# Side-chain replacements in a nanobody against a fungal A/B barrel protein

The surface this nanobody covers consists of two helical stretches and an adjoining loop, where acidic side chains lie close to an arginine and a small hydrophobic patch. It belongs to the stress-response A/B barrel domain-containing protein of *Cerrena zonata*. All structures and binding effects described here are computed, not measured.

Target sequence: MTVKHIAFAKFKPTLDSDSKKETFERLKGLIETIHLVEGYTLGPPLKHPLARNQGWDIALLADFQDLETYNEYRQHETHLQMMKLLQGVTEDVLSYQIEVSPAPSKC

Starting nanobody: QVQLVESGGALVQPGGSLRLSCAASGFTFPIIFMRWYRQAPGKEREWVAGMFTVDGFTSYEDSVKGRFTISRDDARNTVYLQMNSLKPEDTAVYYCNVYADRNYWGQGTQVTVSS

In silico complex, binder last:
């Protein structure tokens, strides 16, 4: 069973656009160094008139081989560094994990 | 009360070097970002270089990479911008910026690169 980690964060209202951009670039740089992550998507909300972001500014989707690997990620020094950065620039964080069956093999 | 005081702006010839300083004082919240911006006449203020204080990671605008270096002294109350290989297009008022609980700006220091 693989684990999919889903997280959202909301920037502090005082955070300027350059600081938001710098935060995204640094988070991307940090997560790319964590070998425990099988794959990830990190980004701001879709910029579209019909998009409903409901005030969330950051979305991270990350894949892990299993629950043990996800638990190692939570304690990884670089992940703790990401959390410390977010503590300084965000006012709210929501995280959610699901356990996912591997996709069936197909030809 | 929070103060940011820039110094070091000068007239310098193309190819020259200059070091800007920004003394920060009066902060009651942790400083998260330390940055330099510049504004040339008739242009919008633009980001030049930044530092995350959490890990010391630095980043630079493409046109200054390899020429400019942002740094912080051991007291962590002063940030510097070492500017090497200066070009006429680097002429601008340079502003120190700090984000802690909100953005704080210095008054600016003039850098002029001209023969």
């Amino acid at each position: 069973m693989t684990v999919k980690h889903i997280a959202f964060a909301k920037f502090k209202p005082t955070l300027d656009s350059d600081s938001k951009k710098e935060t995204f670039e640094r988070l991307k740089g940090l997560i790319e160094t964590i070998h425990l992550v099988e794959g990830y998507t990190l980004g701001p909300p879709l910029k579209h008139p019909l998009a409903r972001n409901q005030g969330w500014d950051i979305a991270l989707l990350a894949d892990f081989q299993d629950l043990e690997t996800y638990n190692e990620y939570r304690q990884h020094e670089t992940h703790l560094q990401m959390m410390k950065l977010l503590q300084g620039v965000t006012e709210d964080v929501l995280s959610y994990q699901i356990e996912v069956s591997p996709a069936p093999s197909k030809c | 009360q929070v103060q940011l005081v820039e110094s070091g702006g000068a007239l310098v010839q193309p190819g020259g070097s200059l070091r800007l300083s920004c003394a920060a004082s009066g902060f009651t919240f942790p400083i998260i970002f330390m940055r330099w911006y510049r504004q040339a006449p008739g242009k919008e203020r633009e980001w030049v270089a930044g530092m995350f204080t959490v890990d010391g990671f630095t980043s630079y605008e493409d046109s200054v990479k390899g020429r400019f270096t942002i740094s912080r002294d051991d007291a962590r109350n002063t940030v510097y911008l070492q500017m090497n290989s200066l070009k006429p297009e680097d002429t601008a008022v340079y502003y120190c910026n700090v984000y802690a609980d909100r953005n704080y700006w210095g008054q600016g220091t003039q850098v002029t690169v001209s023969s």

Residues are numbered sequentially along each chain, not by an antibody scheme. Each step modifies the parent, the best design so far. Replaced residues are always the binder's, and their contact partners the target's.

## 1. Positions 55, 101 and 103

Serine stands in place of Asp55, glycine of Asp101 and methionine of Asn103. Asp55 forms a salt bridge with target Arg26 and a hydrogen bond with Gln81; the Asp101 backbone bonds to Thr14, and Asn103 to Asp16. For predicted binding, the combination is severely detrimental. No reliable complex emerges, plausibly because polar anchors in both CDR2 and CDR3 are removed.

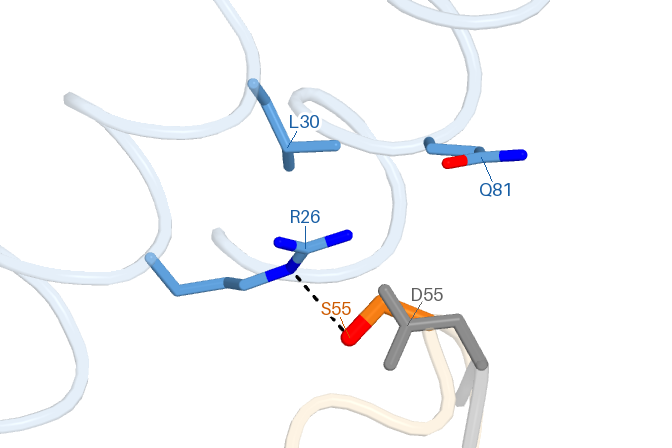
Serine (orange) in place of Asp55 (gray), with target Arg26, Leu30 and Gln81 (blue). The close-ups each come from a single predicted structure, whose polar contacts are dashed; only those that persist from model to model count as bonds in the text.

## 2. Positions 33, 57 and 102

This step puts serine in place of Phe33, glutamine of Phe57 and leucine of Arg102. Phe33 lies against target Ser19, Glu22 and Val89, Phe57 against Arg26, and Arg102 against Thr14. In silico, affinity declines steeply relative to the parent. The binder's placement becomes uncertain, perhaps for want of the two aromatic rings.

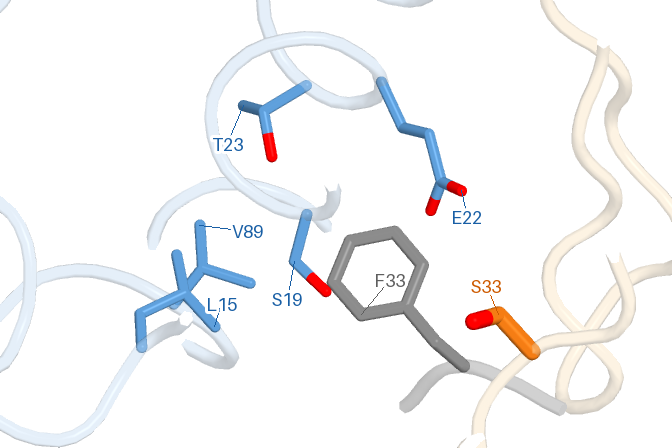
Serine in place of Phe33, near target Ser19, Glu22 and Val89.

## 3. Positions 54 and 55

Proline enters in place of Val54, which touches target Lys84, and asparagine in place of Asp55, the partner of Arg26 and Gln81. Predicted affinity worsens greatly, and no dependable pose remains. The neutral amide may hold Arg26 poorly, or proline may distort CDR2.

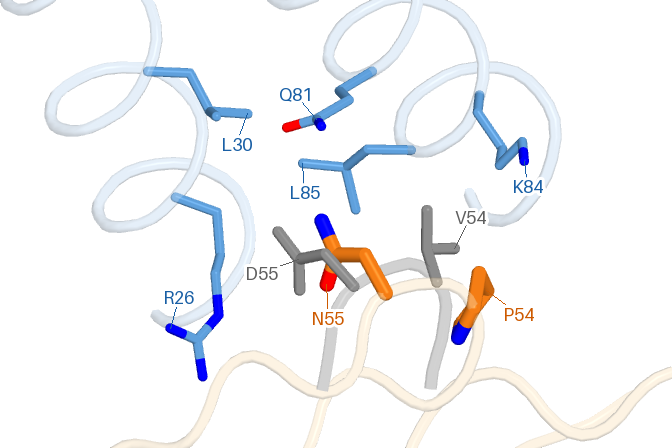
Proline and asparagine in place of Val54 and Asp55, near target Arg26, Gln81 and Lys84.

## 4. Positions 99 and 102

Phenylalanine appears in place of Tyr99 and tyrosine in place of Arg102. Both old residues touch target Thr14; Tyr99 also hydrogen-bonds to it and rests on Leu15. After these replacements, the binder is expected to lose affinity. The packing survives but the hydrogen bond does not, suggesting that the Tyr99 hydroxyl contributes.

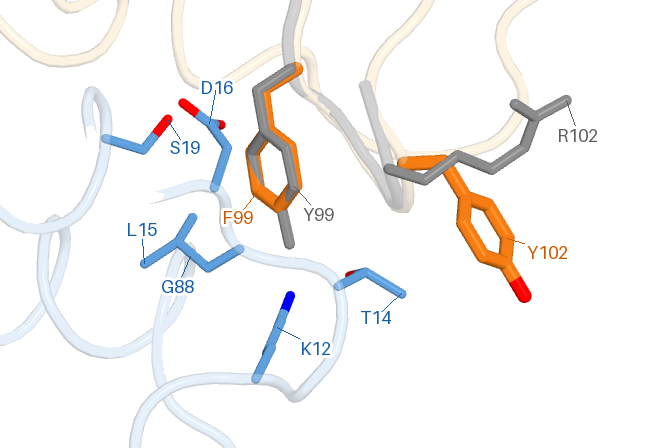
Phenylalanine and tyrosine in place of Tyr99 and Arg102, near target Thr14 and Leu15.

## 5. Positions 52, 99 and 103

Tryptophan goes in place of Phe52, which contacts target Glu22, Arg26 and Leu85, and phenylalanine in place of both Tyr99 and Asn103, which bond to Thr14 and Asp16 respectively. Carrying these, the binder is predicted to attach about as firmly as the parent, which is retained.

Trp52 adds a hydrogen bond to Glu22 and reaches Val89, while the phenylalanines trade hydrogen bonds for wider packing along the target loop. Binder Arg35 loses its salt bridge to Asp16. Gains and losses appear to cancel.

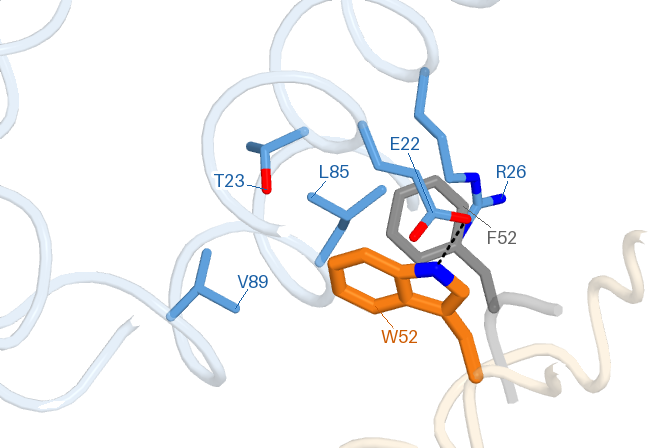
Tryptophan in place of Phe52, near target Glu22, Arg26, Leu85 and Val89.

## 6. Positions 33, 99 and 102

Tyrosine stands in place of Phe33, tryptophan of Tyr99 and asparagine of Arg102. Phe33 spans target Ser19, Glu22 and Val89; the other two meet Thr14. The resulting modelled affinity trails the parent's.

Tyr33 bonds to Thr23 but leaves Val89, Trp99 bonds to the Thr14 backbone and reaches Lys12 and Val89, and binder Asp101 pairs with Lys12. These largely richer contacts do not explain the decline.

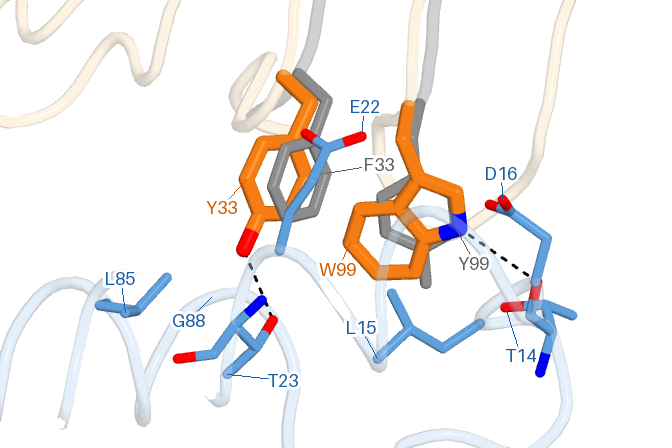
Tyrosine and tryptophan in place of Phe33 and Tyr99, near target Thr14, Glu22 and Thr23.

## 7. Positions 52 and 54

Glutamine enters in place of Phe52, which rests on target Glu22, Arg26 and Leu85, and aspartate in place of Val54, beside Lys84. For computed binding, the pair is strongly detrimental. No credible complex forms, which suggests that this patch needs nonpolar cover despite its charged residues.

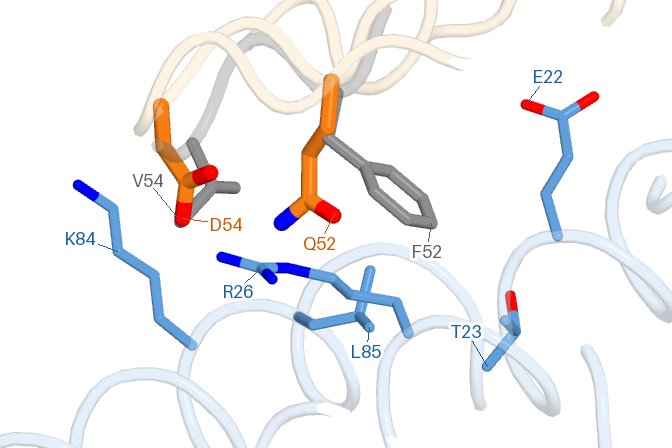
Glutamine and aspartate in place of Phe52 and Val54, near target Arg26, Lys84 and Leu85.

## 8. Positions 32 and 57

This step puts valine in place of Ile32, which touches target Gly88, and tryptophan in place of Phe57, which lies on Arg26. In silico, affinity improves, and the variant becomes the parent.

Val32 still meets Gly88, Trp57 covers Glu25 as well as Arg26, and binder Phe52 gains contact with Thr23. The broader ring may suit these long side chains, although neither replacement is tested alone.

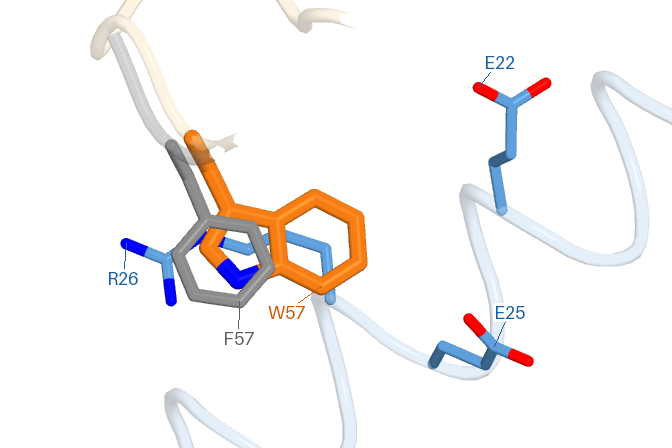
Tryptophan in place of Phe57, near target Glu22, Glu25 and Arg26.

## 9. Positions 35, 50 and 99

Tyrosine appears in place of Arg35, aspartate of Gly50 and valine of Tyr99. Arg35 pairs with target Asp16 and Glu22 and bonds to Ser19, Gly50 grazes Glu22, and Tyr99 covers Thr14 and Leu15. Predicted affinity worsens sharply, leaving no trustworthy pose. Removing a positive charge and adding a negative one probably ill suits this acidic surface.

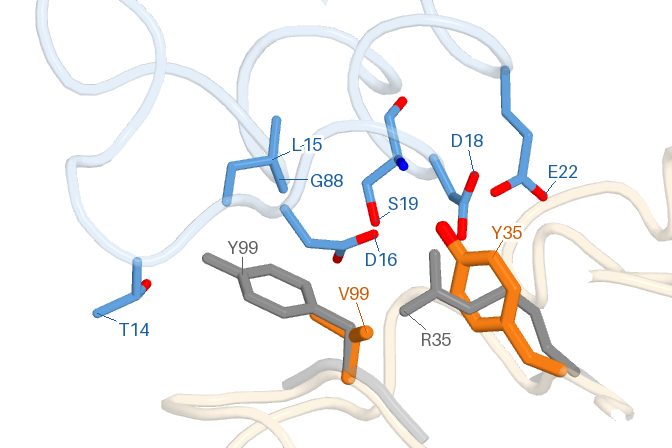
Tyrosine and valine in place of Arg35 and Tyr99, overlaid on the parent's pose near target Thr14, Asp16 and Glu22.

## 10. Positions 54 and 99

Methionine goes in place of Val54, now against target Lys84 and Leu85, and leucine in place of Tyr99, against Thr14 and Leu15. The binder is then expected to show a large loss in affinity. Its position is unresolved; leucine may substitute poorly for a ring, or methionine may crowd the helix.

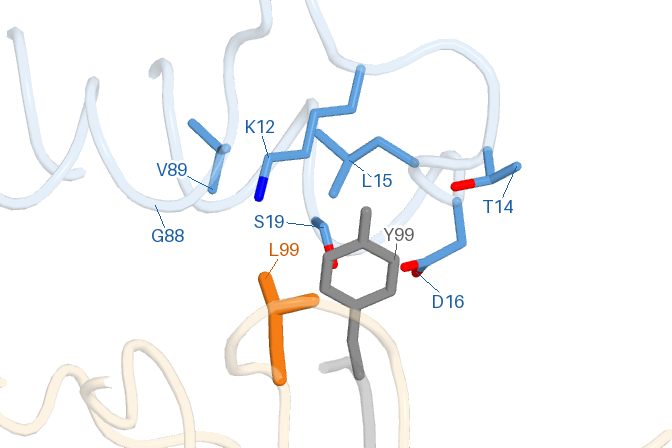
Leucine in place of Tyr99, near target Thr14 and Leu15.

## 11. Positions 55, 59 and 101

Arginine stands in place of Asp55, threonine of Ser59 and tyrosine of Asp101. The aspartates engage target Arg26 and Thr14 respectively, while Ser59 only brushes Glu22 and Glu25. So altered, the binder is predicted to attach far less firmly. No convincing complex results, and repulsion between Arg55 and target Arg26 is a likely contributor.

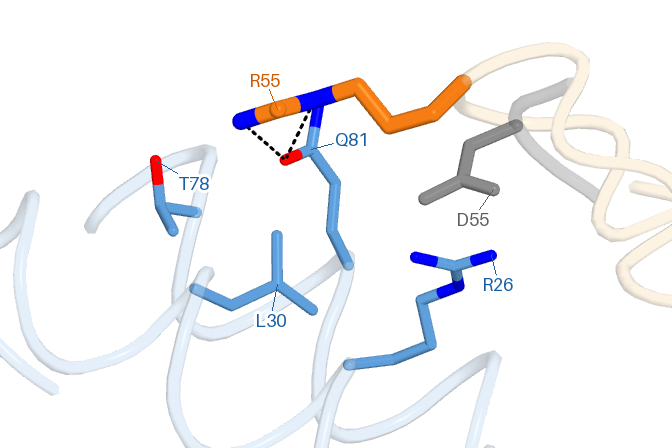
Arginine in place of Asp55, near target Arg26 and Gln81.

## 12. Positions 52 and 99

Tyrosine enters in place of Phe52, which meets target Glu22, Thr23, Arg26 and Leu85, and arginine in place of Tyr99, on Thr14 and Leu15. The computed affinity falls far short of the parent's. Contacts cannot be assigned, but a flexible cation may fit badly near target Lys12.

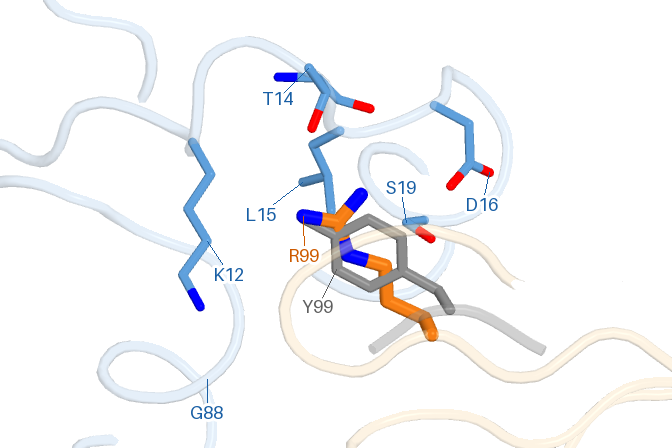
Arginine in place of Tyr99, near target Lys12, Thr14 and Leu15.

## 13. Positions 54 and 57

Histidine appears in place of Val54, which touches target Lys84 and Leu85, and glutamate in place of Trp57, which covers Glu25 and Arg26. For predicted binding, this is highly detrimental, and the pose becomes unreliable. Glutamate presumably sacrifices ring packing while bringing like charge toward Glu25.

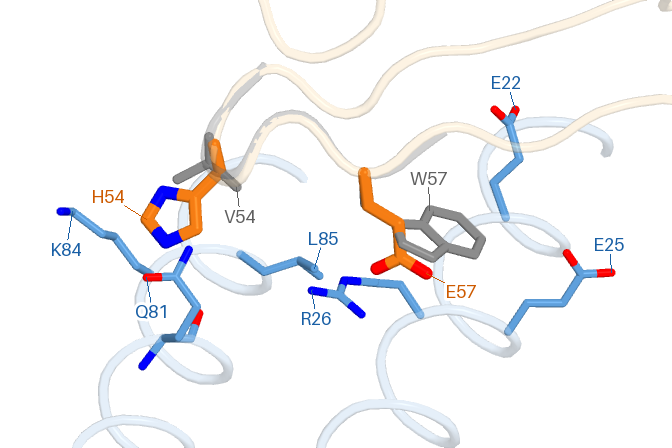
Histidine and glutamate in place of Val54 and Trp57, overlaid on the parent's pose near target Glu25, Arg26 and Lys84.

## 14. Positions 35, 54 and 99

This step puts tyrosine in place of Arg35, isoleucine of Val54 and phenylalanine of Tyr99. Their respective target partners include Asp16 and Glu22, Lys84 and Leu85, and Thr14 and Leu15. In silico, affinity drops far below the parent's, without a settled pose. The other replacements being conservative, suspicion falls mainly on the charge lost at position 35.

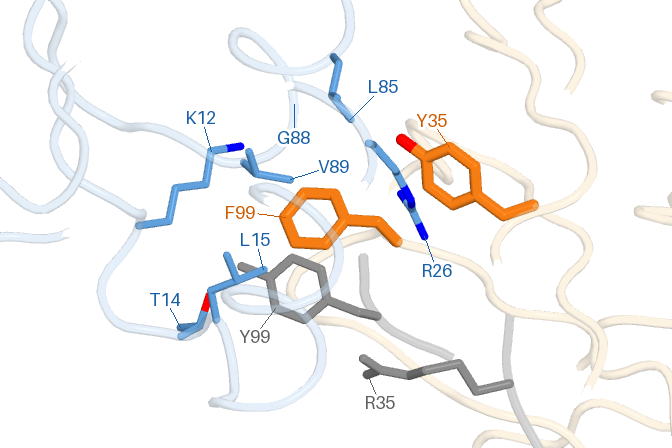
Tyrosine and phenylalanine in place of Arg35 and Tyr99, with target Thr14, Leu15, Arg26 and Leu85.

## 15. Positions 29, 35 and 57

Aspartate stands in place of Phe29, lysine of Arg35 and tyrosine of Trp57. Phe29 has no persistent partner, Arg35 engages target Asp16, Ser19 and Glu22, and Trp57 covers Glu25 and Arg26. Predicted affinity improves, and all three replacements are carried forward.

Lys35 keeps the Asp16 salt bridge and Ser19 hydrogen bond but releases Glu22, and Tyr57 touches only Arg26. Binder Ser59 now bonds to Glu22 and Asn103 to the Thr14 backbone, while Phe33 exchanges Glu22 for Leu15. The new hydrogen bonds may outweigh the losses, but no single replacement can be credited.

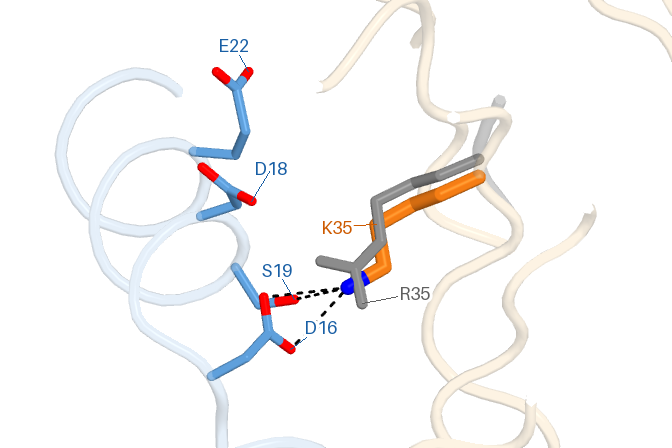
Lysine in place of Arg35, near target Asp16, Ser19 and Glu22.

## 16. Positions 52, 57 and 99

Tyrosine goes in place of Phe52, aspartate of Tyr57 and glutamine of Tyr99. The first two old rings share target Arg26, and the third covers Thr14 and Leu15. After these replacements, a large loss in affinity is expected. The binder cannot be placed reliably, possibly because separate parts of the interface each lose a ring.

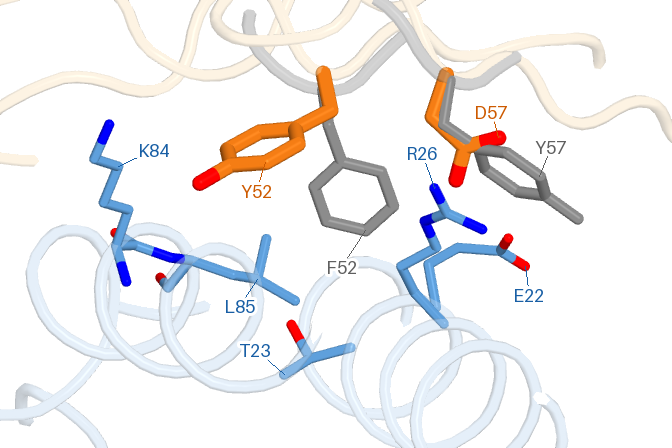
Tyrosine and aspartate in place of Phe52 and Tyr57, overlaid on the parent's pose near target Glu22, Arg26 and Leu85.

## 17. Positions 52 and 59

Tyrosine enters in place of Phe52, against target Glu22, Thr23, Arg26 and Leu85, and valine in place of Ser59, which bonds to Glu22. Carrying both, the binder is predicted to attach less firmly.

Tyr52 hydrogen-bonds to Thr23 and keeps Arg26 and Leu85, but Val59 makes no lasting contact. Neither position now engages Glu22, which may account for the decline.

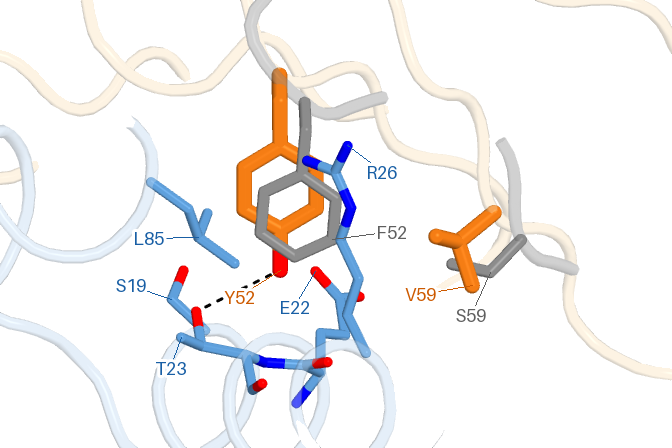
Tyrosine and valine in place of Phe52 and Ser59, near target Glu22, Thr23 and Arg26.

## 18. Positions 52, 53 and 59

Isoleucine appears in place of Phe52, valine of Thr53 and methionine of Ser59. Phe52 meets target Glu22, Thr23, Arg26 and Leu85, Thr53 lacks a stable partner, and Ser59 bonds to Glu22. The modelled affinity exceeds the parent's, and this variant succeeds it.

Ile52 retains Arg26 and Leu85, Met59 lies along Glu22 and Glu25, and binder Phe33 and Lys35 close in on Glu22. Packing around that glutamate may repay the lost hydrogen bonds, including the one from binder Asp55 to Gln81, though the replacements' separate contributions are unknown.

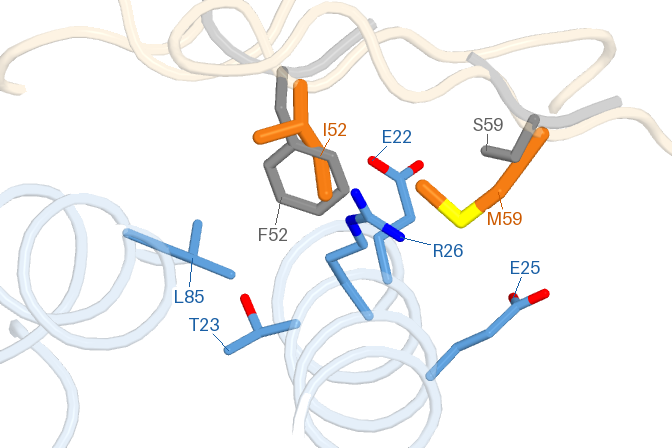
Isoleucine and methionine in place of Phe52 and Ser59, near target Glu22, Glu25, Arg26 and Leu85.

## 19. Positions 35, 52 and 99

Tyrosine stands in place of Lys35, asparagine of Ile52 and glycine of Tyr99. Lys35 engages target Asp16, Ser19 and Glu22, Ile52 touches Arg26 and Leu85, and Tyr99 covers Thr14 and Leu15. For predicted binding, the set is severely detrimental. No well-defined complex remains, probably because charge pairing and nonpolar packing disappear together.

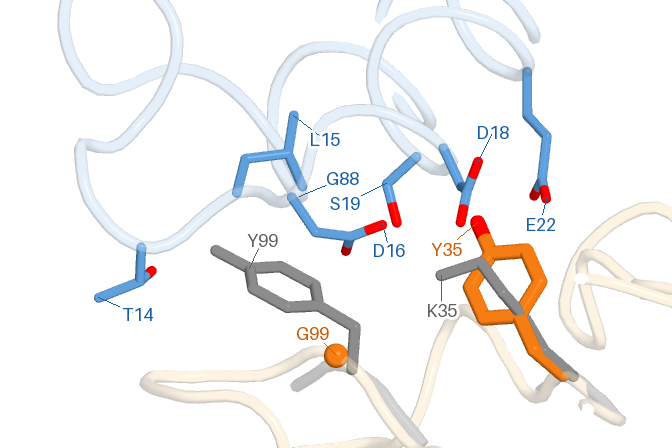
Tyrosine and glycine in place of Lys35 and Tyr99, overlaid on the parent's pose near target Thr14, Asp16 and Glu22.

## What the target asks of a binder

The best design is that of step 18, which also inherits the replacements of steps 8 and 15 and is predicted to bind far better than the starting nanobody.

Final sequence: QVQLVESGGALVQPGGSLRLSCAASGFTDPIVFMKWYRQAPGKEREWVAGMIVVDGYTMYEDSVKGRFTISRDDARNTVYLQMNSLKPEDTAVYYCNVYADRNYWGQGTQVTVSS

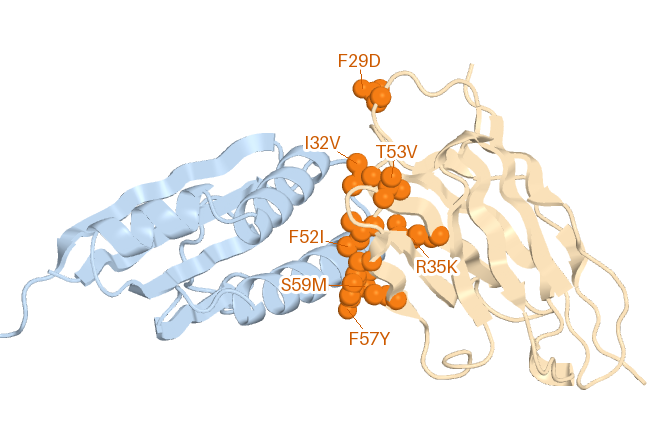
The final complex, with the target pale blue, the binder pale orange and side chains that differ from the start as orange spheres.

The predictions favor two charged anchors on the binder: lysine or arginine at 35, facing target Asp16 and Glu22, and aspartate at 55, facing Arg26. Around them they favor phenylalanine at 33, an aromatic ring at 57 against Arg26, and tyrosine at 99 over Thr14 and Leu15. A hydrophobic side chain at 52, not necessarily aromatic, covers Arg26 and Leu85, supported by valine at 54 and methionine at 59. Binder Tyr37, Trp47 and Asn103 add hydrogen bonds to target Asp18, Glu22 and Asp16 respectively.

The predictions disfavor losing either anchor's charge, nonaromatic residues at 57 or 99, and amides or tyrosine at 52. Because every step combines replacements, these preferences are inferences from recurring patterns. Together they point to a binder that matches the target's charges and packs closely around them.